The target was a MerR family transcriptional regulator from Bacillales.

Target sequence: MKGTITINQLARIFDISHHQIRYYEEKGLLFPSYVDKNKYRKYALKEIYQLAQILMLRNLNISINQIKDI

Starting nanobody, numbered sequentially rather than by an antibody scheme: QVQLVESGGGVVQTGDSLMLSCTVSGHISSDSIFGWFRQTPRKQREFVAAIKYDGSFTIYGNSVKGRFTVSRDNAKNMVYLRMNSLKPEDTAVYFCAVYTLRPLSLLSFRIEVYWGQGTQVTVSS

Computed backbone of the complex, before any changes:
Amino acid sequence: MKGTITINQLARIFDISHHQIRYYEEKGLLFPSYVDKNKYRKYALKEIYQLAQILMLRNLNISINQIKDI
Amino acid sequence: QVQLVESGGGVVQTGDSLMLSCTVSGHISSDSIFGWFRQTPRKQREFVAAIKYDGSFTIYGNSVKGRFTVSRDNAKNMVYLRMNSLKPEDTAVYFCAVYTLRPLSLLSFRIEVYWGQGTQVTVSS
Repeated sequence: MKGTITINQLARIFDISHHQIRYYEEKGLLFPSYVDKNKYRKYALKEIYQLAQILMLRNLNISINQIKDI
Repeated sequence: QVQLVESGGGVVQTGDSLMLSCTVSGHISSDSIFGWFRQTPRKQREFVAAIKYDGSFTIYGNSVKGRFTVSRDNAKNMVYLRMNSLKPEDTAVYFCAVYTLRPLSLLSFRIEVYWGQGTQVTVSS
């Protein structure tokens, strides 16, 4: 529970839309650390670094399917 | 800050092998991804290969898969591209790059990319 952030805070870290984060979740690339009782997605340091890697690979024009196979 | 210098380019014949080197100076995070790209005069840069700093994965462009191998030696700050079975179509300027994660503040990060100057590879038929 400590050291977790919301989807909007995660989106602000990398200056992207929360819709993009939900898209990566729908594709199975990124998952919240947990979902709280109010249905808010919570992300920890591990998920921050996972998102950074996804963004770097996408900048390399690596497809979603290729990223899944890593 | 971060500087990349490619070496090892030259003129070779079809079927030859060549190894390119990239020297990386400056601080980069252990979450960095190294990349090799190539460019001909009339085209956009083409992705060739990538490797994670810790070696946990490599990725190859379809045109070079099976012929090229990317590797790194973090102790020497070096990234390598071994190119086997070279074809005239591989003629290009080859660039190395690094994508690194830069903290800006407590909960703010930036992905930064740094490029080398390039090294020419020419494959004669």

All structures and effects on binding described here were computed, not measured.

The first trial made the substitution K52Y in the binder's CDR2, where Lys52 had formed a hydrogen bond with the target's Gln53. The thing to know about K52Y was that it greatly weakened the predicted interaction. The variant could not be placed reliably on the target, but a rigid ring may have been unable to replace lysine's flexible polar reach. The starting design remained the template, meaning the best design so far, on which each substitution was made.

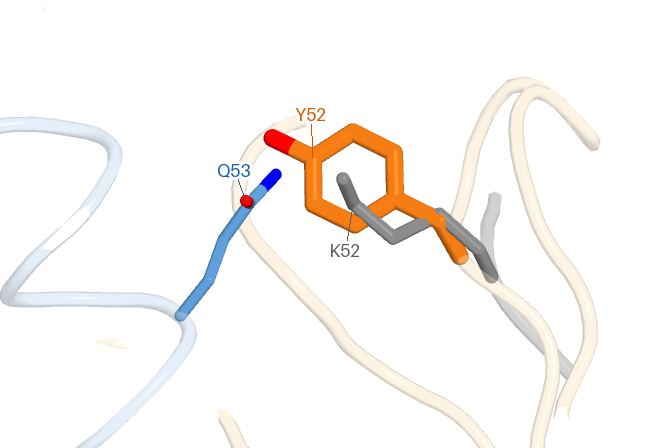
K52Y beside the target's Gln53, with the old side chain in gray, the new one in orange and target residues in blue. These views use one predicted model apiece and draw its polar contacts as dashes; the text goes by what most predictions agree on, which may be fewer bonds.

S108I changed a CDR3 serine that only grazed the target's Ile13. The variant looked like neither a better nor a worse binder than the template in the prediction, and was not kept. Isoleucine found no lasting contact, so its added hydrophobic surface probably went unused.

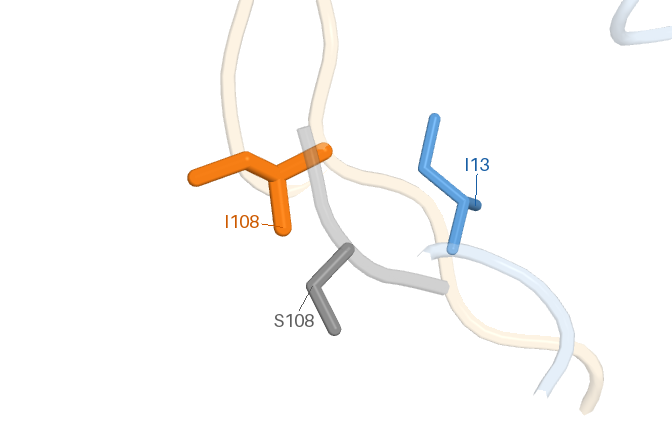
S108I near the target's Ile13.

F57I replaced the binder's Phe57, a CDR2 ring that lay against the target's Gln53, Leu57 and Ile70. According to the prediction, the variant bound worse than the template, so phenylalanine stayed. No dependable binding arrangement emerged, though a shorter, branched side chain plausibly could not span the same patch.

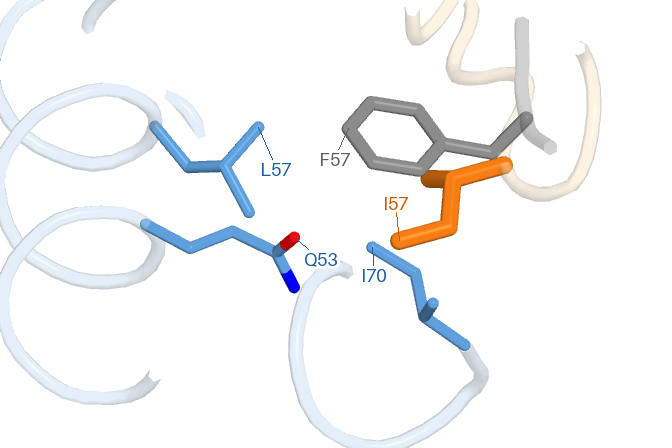
F57I with the target's Gln53, Leu57 and Ile70.

In CDR1, I33W replaced an isoleucine resting on the target's Met56 and Leu57. What I33W did to predicted binding was weaken it, and it was dropped. The binder's position became uncertain, perhaps because tryptophan was too bulky for the space isoleucine had filled.

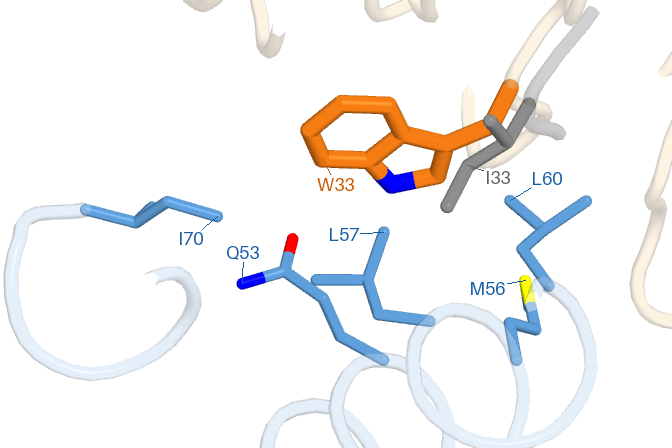
I33W among the target's Gln53, Met56, Leu57, Leu60 and Ile70.

L107Y changed a CDR3 leucine that touched the target's Ile13. The main point about this substitution was that it strengthened the predicted interaction. Tyr107 lay against the target's Gly3, Ile5 and Ile48 and formed a hydrogen bond with the Gly3 backbone, while the binder's Leu101 exchanged target Met56 for Phe14. Tyrosine may have helped by combining a broad packing surface with a polar tip. This variant became the template.

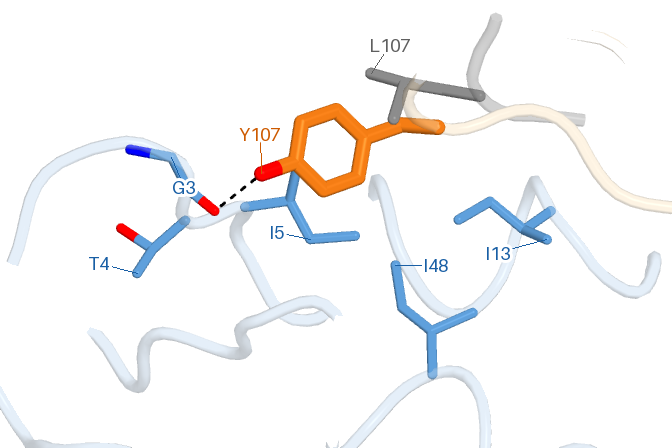
L107Y with the target's Gly3, Thr4, Ile5, Ile13 and Ile48.

S108K returned to the binder's Ser108, which now had no consistent contact with the target. The modelled variant looked about as good a binder as the template, which was retained. Lysine found no stable partner either, suggesting that this position lay outside the working interface.

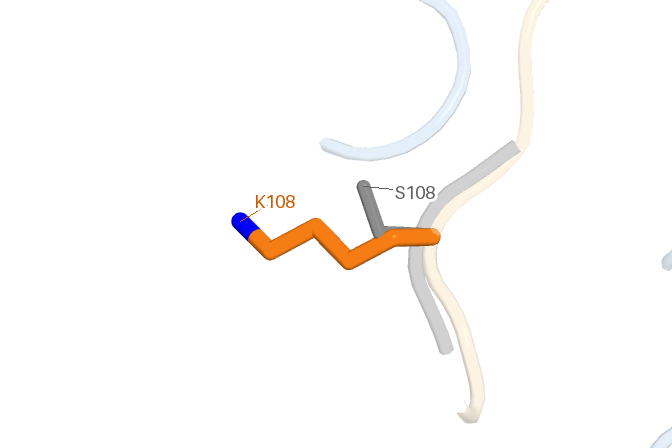
S108K, with no target residue close enough to be drawn.

F57W enlarged the binder's ring that covered the target's Gln53, Leu57 and Ile70. The prediction had this variant binding worse than the template, and it was set aside. Trp57 kept the contacts with Leu57 and Ile70 but lost Gln53, so the ring's particular shape seemed to matter beyond its being aromatic.

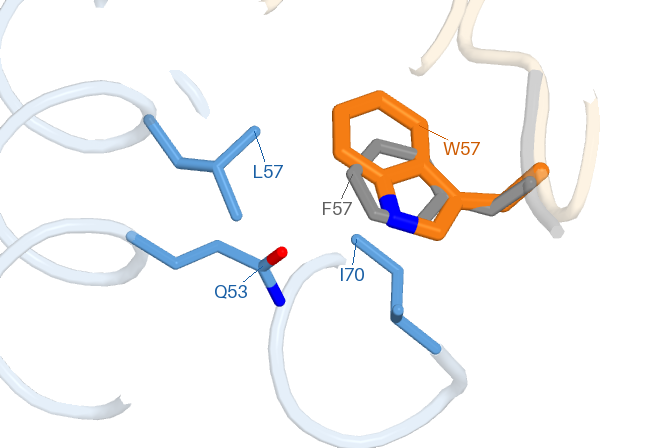
F57W against the target's Gln53, Leu57 and Ile70.

F57K put a lysine where the binder's Phe57 met those same target residues. Its effect on computed binding was to weaken it severely, leaving the template unchanged. No trustworthy placement was found, and a flexible, charged side chain was probably a poor match for this largely hydrophobic patch.

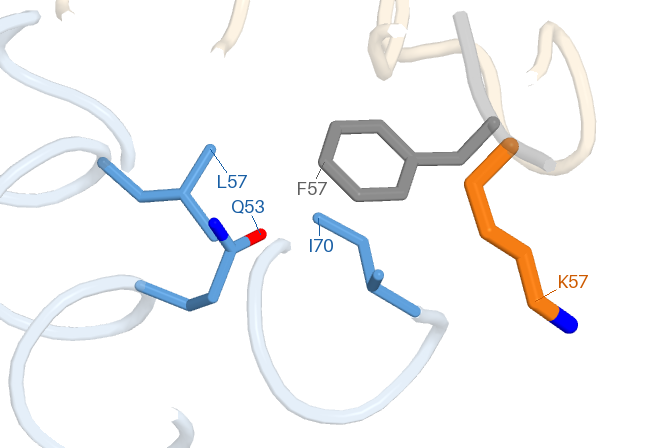
F57K with the target's Gln53, Leu57 and Ile70.

L101V shortened a CDR3 leucine nestled against the target's Phe14, Tyr49 and Ala52. The thing to note about L101V was that it weakened the predicted interaction, so it was not adopted. Valine reached only Tyr49, and the binder's Phe47 and Tyr107 lost touch with the target's Leu60 and Gly3, respectively. Leucine's extra length was apparently needed to fill this site.

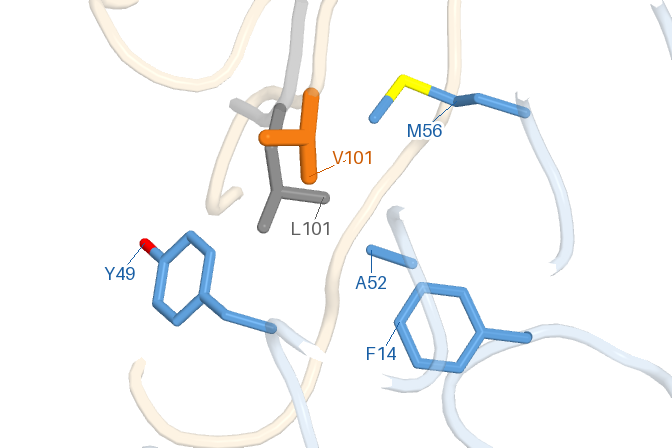
L101V near the target's Phe14, Tyr49, Ala52 and Met56.

I111E replaced a CDR3 isoleucine that sat among the target's Phe14, Ala52, Leu55 and Met56. In the prediction, the variant looked like a far worse binder than the template and was discarded. It gave no reliable complex to inspect, but burying a negative charge among nonpolar side chains would be expected to cost a great deal.

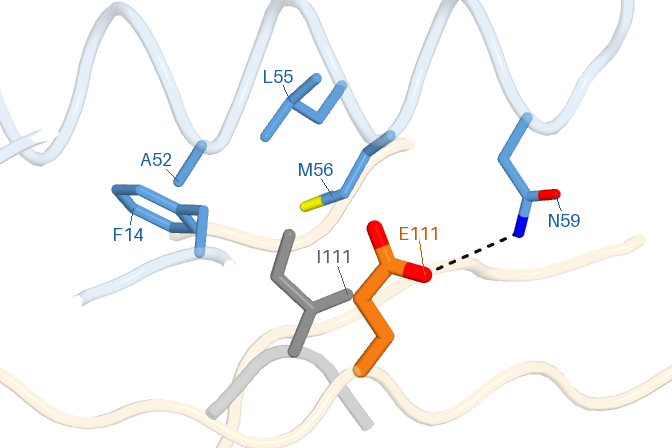
I111E among the target's Phe14, Ala52, Leu55, Met56 and Asn59.

F57M exchanged the binder's ring over target Gln53, Leu57 and Ile70 for methionine. According to the prediction, this variant bound far worse than the template, which again stood. Its placement was unresolved, but the result suggested that a flexible hydrophobic chain could not stand in for a flat, rigid ring.

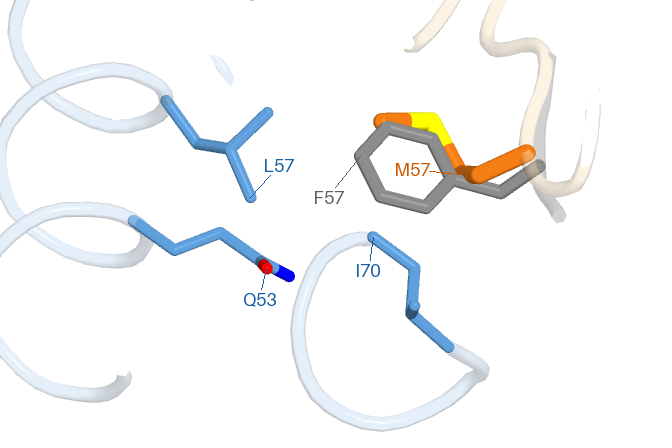
F57M beside the target's Gln53, Leu57 and Ile70.

F109L changed a CDR3 phenylalanine that, in the template, contacted the target's Ile13, Phe14, Leu45, Ile48 and Tyr49. What F109L did to predicted binding was strengthen it. Leu109 retained Phe14, Ile48 and Tyr49, while the binder's Leu101 switched back from target Phe14 to Met56. The contacts alone did not explain the gain, although leucine may have fitted with less strain. F109L joined L107Y in the template.

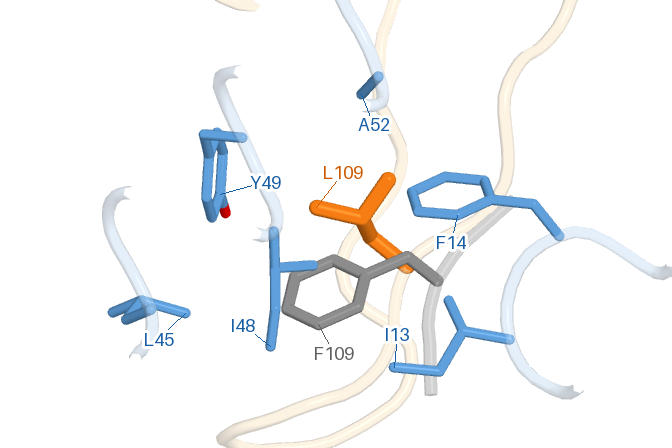
F109L with the target's Ile13, Phe14, Leu45, Ile48, Tyr49 and Ala52.

Y99A replaced a CDR3 tyrosine that leaned on the target's Met56, Asn59 and Leu60 and formed a hydrogen bond with Asn59. The thing to know about Y99A was that it strengthened the computed interaction. Alanine gave up Asn59 but still touched Met56 and Leu60. Elsewhere, the binder's Ile33 reached target Leu60, the binder's Ile59 moved from target Ile62 to Gln66, and the binder's Leu109 gained a backbone-to-backbone hydrogen bond with target Ile13. The binder's Leu101 and Tyr107 lost target Met56 and Gly3, respectively. Removing the large ring may have let the surfaces settle together differently, and Y99A was carried into the template.

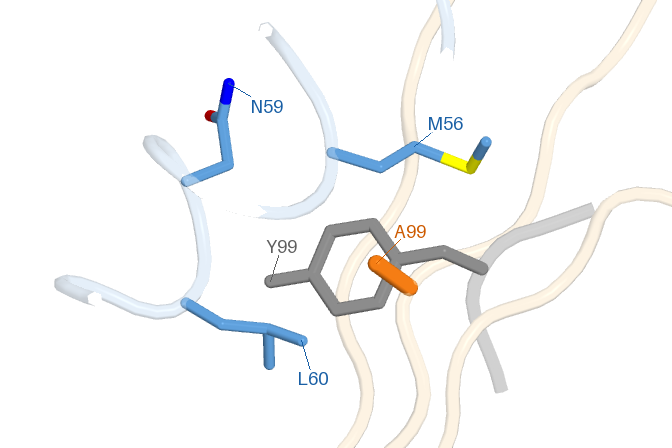
Y99A facing the target's Met56, Asn59 and Leu60.

I33W was then tried on this template, where the binder's Ile33 touched the target's Met56, Leu57 and Leu60. The variant looked like a worse binder in the prediction and was not kept. Trp33 traded target Leu60 for Ile70, and the binder's Lys52 moved its hydrogen bond from target Gln53 to Tyr49. The binder's Phe57 lost target Gln53 and Leu57, the latter now met by the binder's Ile59. The added bulk seemed to disturb the neighboring CDR2.

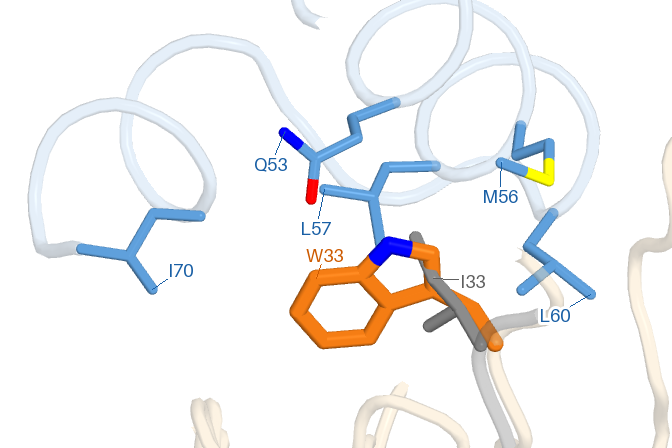
I33W with the target's Gln53, Met56, Leu57, Leu60 and Ile70.

I33L altered only the branching of that binder side chain over target Met56, Leu57 and Leu60. The variant was predicted to bind worse than the template, so isoleucine stayed. Leucine kept those partners and the binder's Lys52 added packing against target Gln53, but the binder's Ile59 and Val113 lost target Gln66 and Asn59, respectively. Even this small change of shape may have shifted how the binder sat.

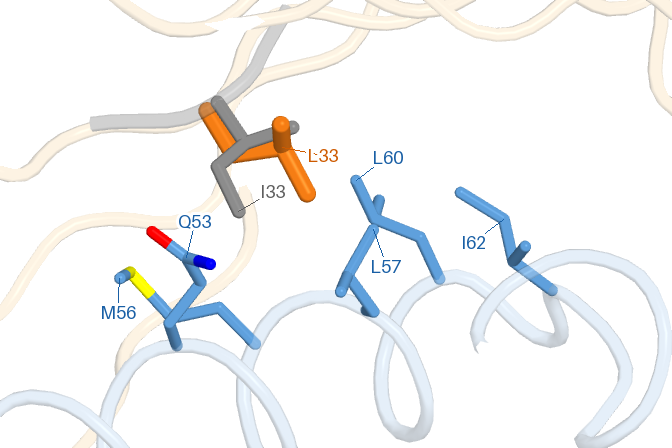
I33L among the target's Gln53, Met56, Leu57, Leu60 and Ile62.

F57V placed valine where the binder's Phe57 still covered the target's Gln53, Leu57 and Ile70. What it did to modelled binding was weaken it sharply, and it was dropped. Val57 touched only Ile70, although the binder's Ile59 picked up target Leu57. Valine was probably too small to cover the patch.

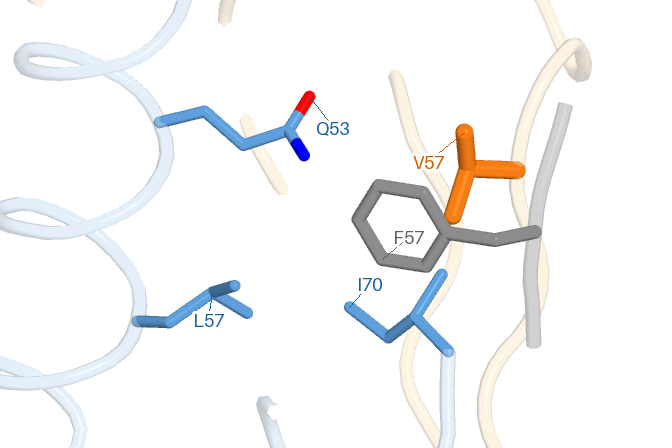
F57V near the target's Gln53, Leu57 and Ile70.

A97T changed an alanine at the base of CDR3 that just brushed the target's Leu60. The point to take from A97T was that it weakened the predicted interaction, so the template stood. Thr97 made fuller contact with Leu60, which did not itself explain the loss. Crowding or a poorly satisfied hydroxyl may have been responsible.

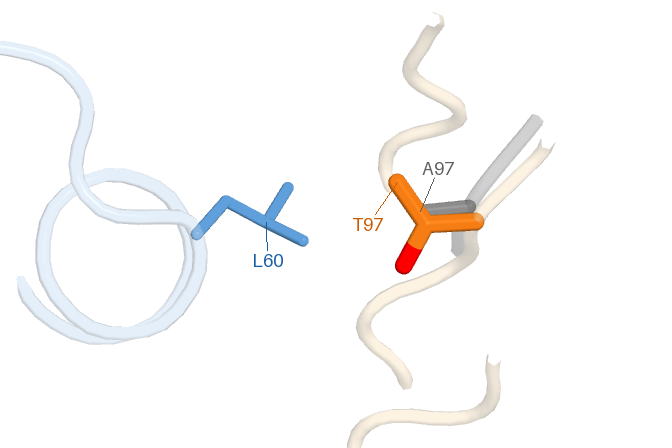
A97T beside the target's Leu60.

The best design overall carried L107Y, F109L and Y99A. It was predicted to bind far better than the starting nanobody, with a confidently modelled interface.

Final sequence: QVQLVESGGGVVQTGDSLMLSCTVSGHISSDSIFGWFRQTPRKQREFVAAIKYDGSFTIYGNSVKGRFTVSRDNAKNMVYLRMNSLKPEDTAVYFCAVATLRPLSLYSLRIEVYWGQGTQVTVSS

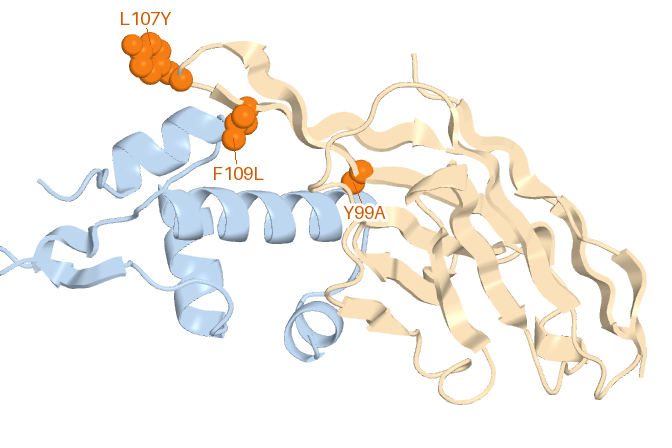
The whole final complex, with the target in pale blue, the binder in pale orange and the side chains that differ from the start as orange spheres.

The predictions favored a binder that covered the target's largely hydrophobic helical surface with closely fitted nonpolar side chains. The binder's Ile33, Phe37, Ala99 and Ile111 gathered around the target's Leu55, Met56, Leu57 and Leu60, while the binder's Phe47, Phe57 and Ile59 extended the contact toward target Ile62, Gln66 and Ile70. On the other side, the binder's Leu101 met target Tyr49 and Ala52, and its Leu109 met target Ile13 and Phe14.

Among the side chains tried in the binder, the predictions preferred phenylalanine at 57, isoleucine at 33 and 111, leucine at 101 and 109, and the small alanine at 97 and 99, with Lys52 supplying a hydrogen bond to target Gln53. Tyrosine was favored at 107, although it was not among the final design's steady contacts, and position 108 was indifferent to both substitutions. The predictions argued against charge at 57 or 111, tyrosine at 52, extra bulk at 33 or 97, a shorter side chain at 101, and every tested replacement of Phe57.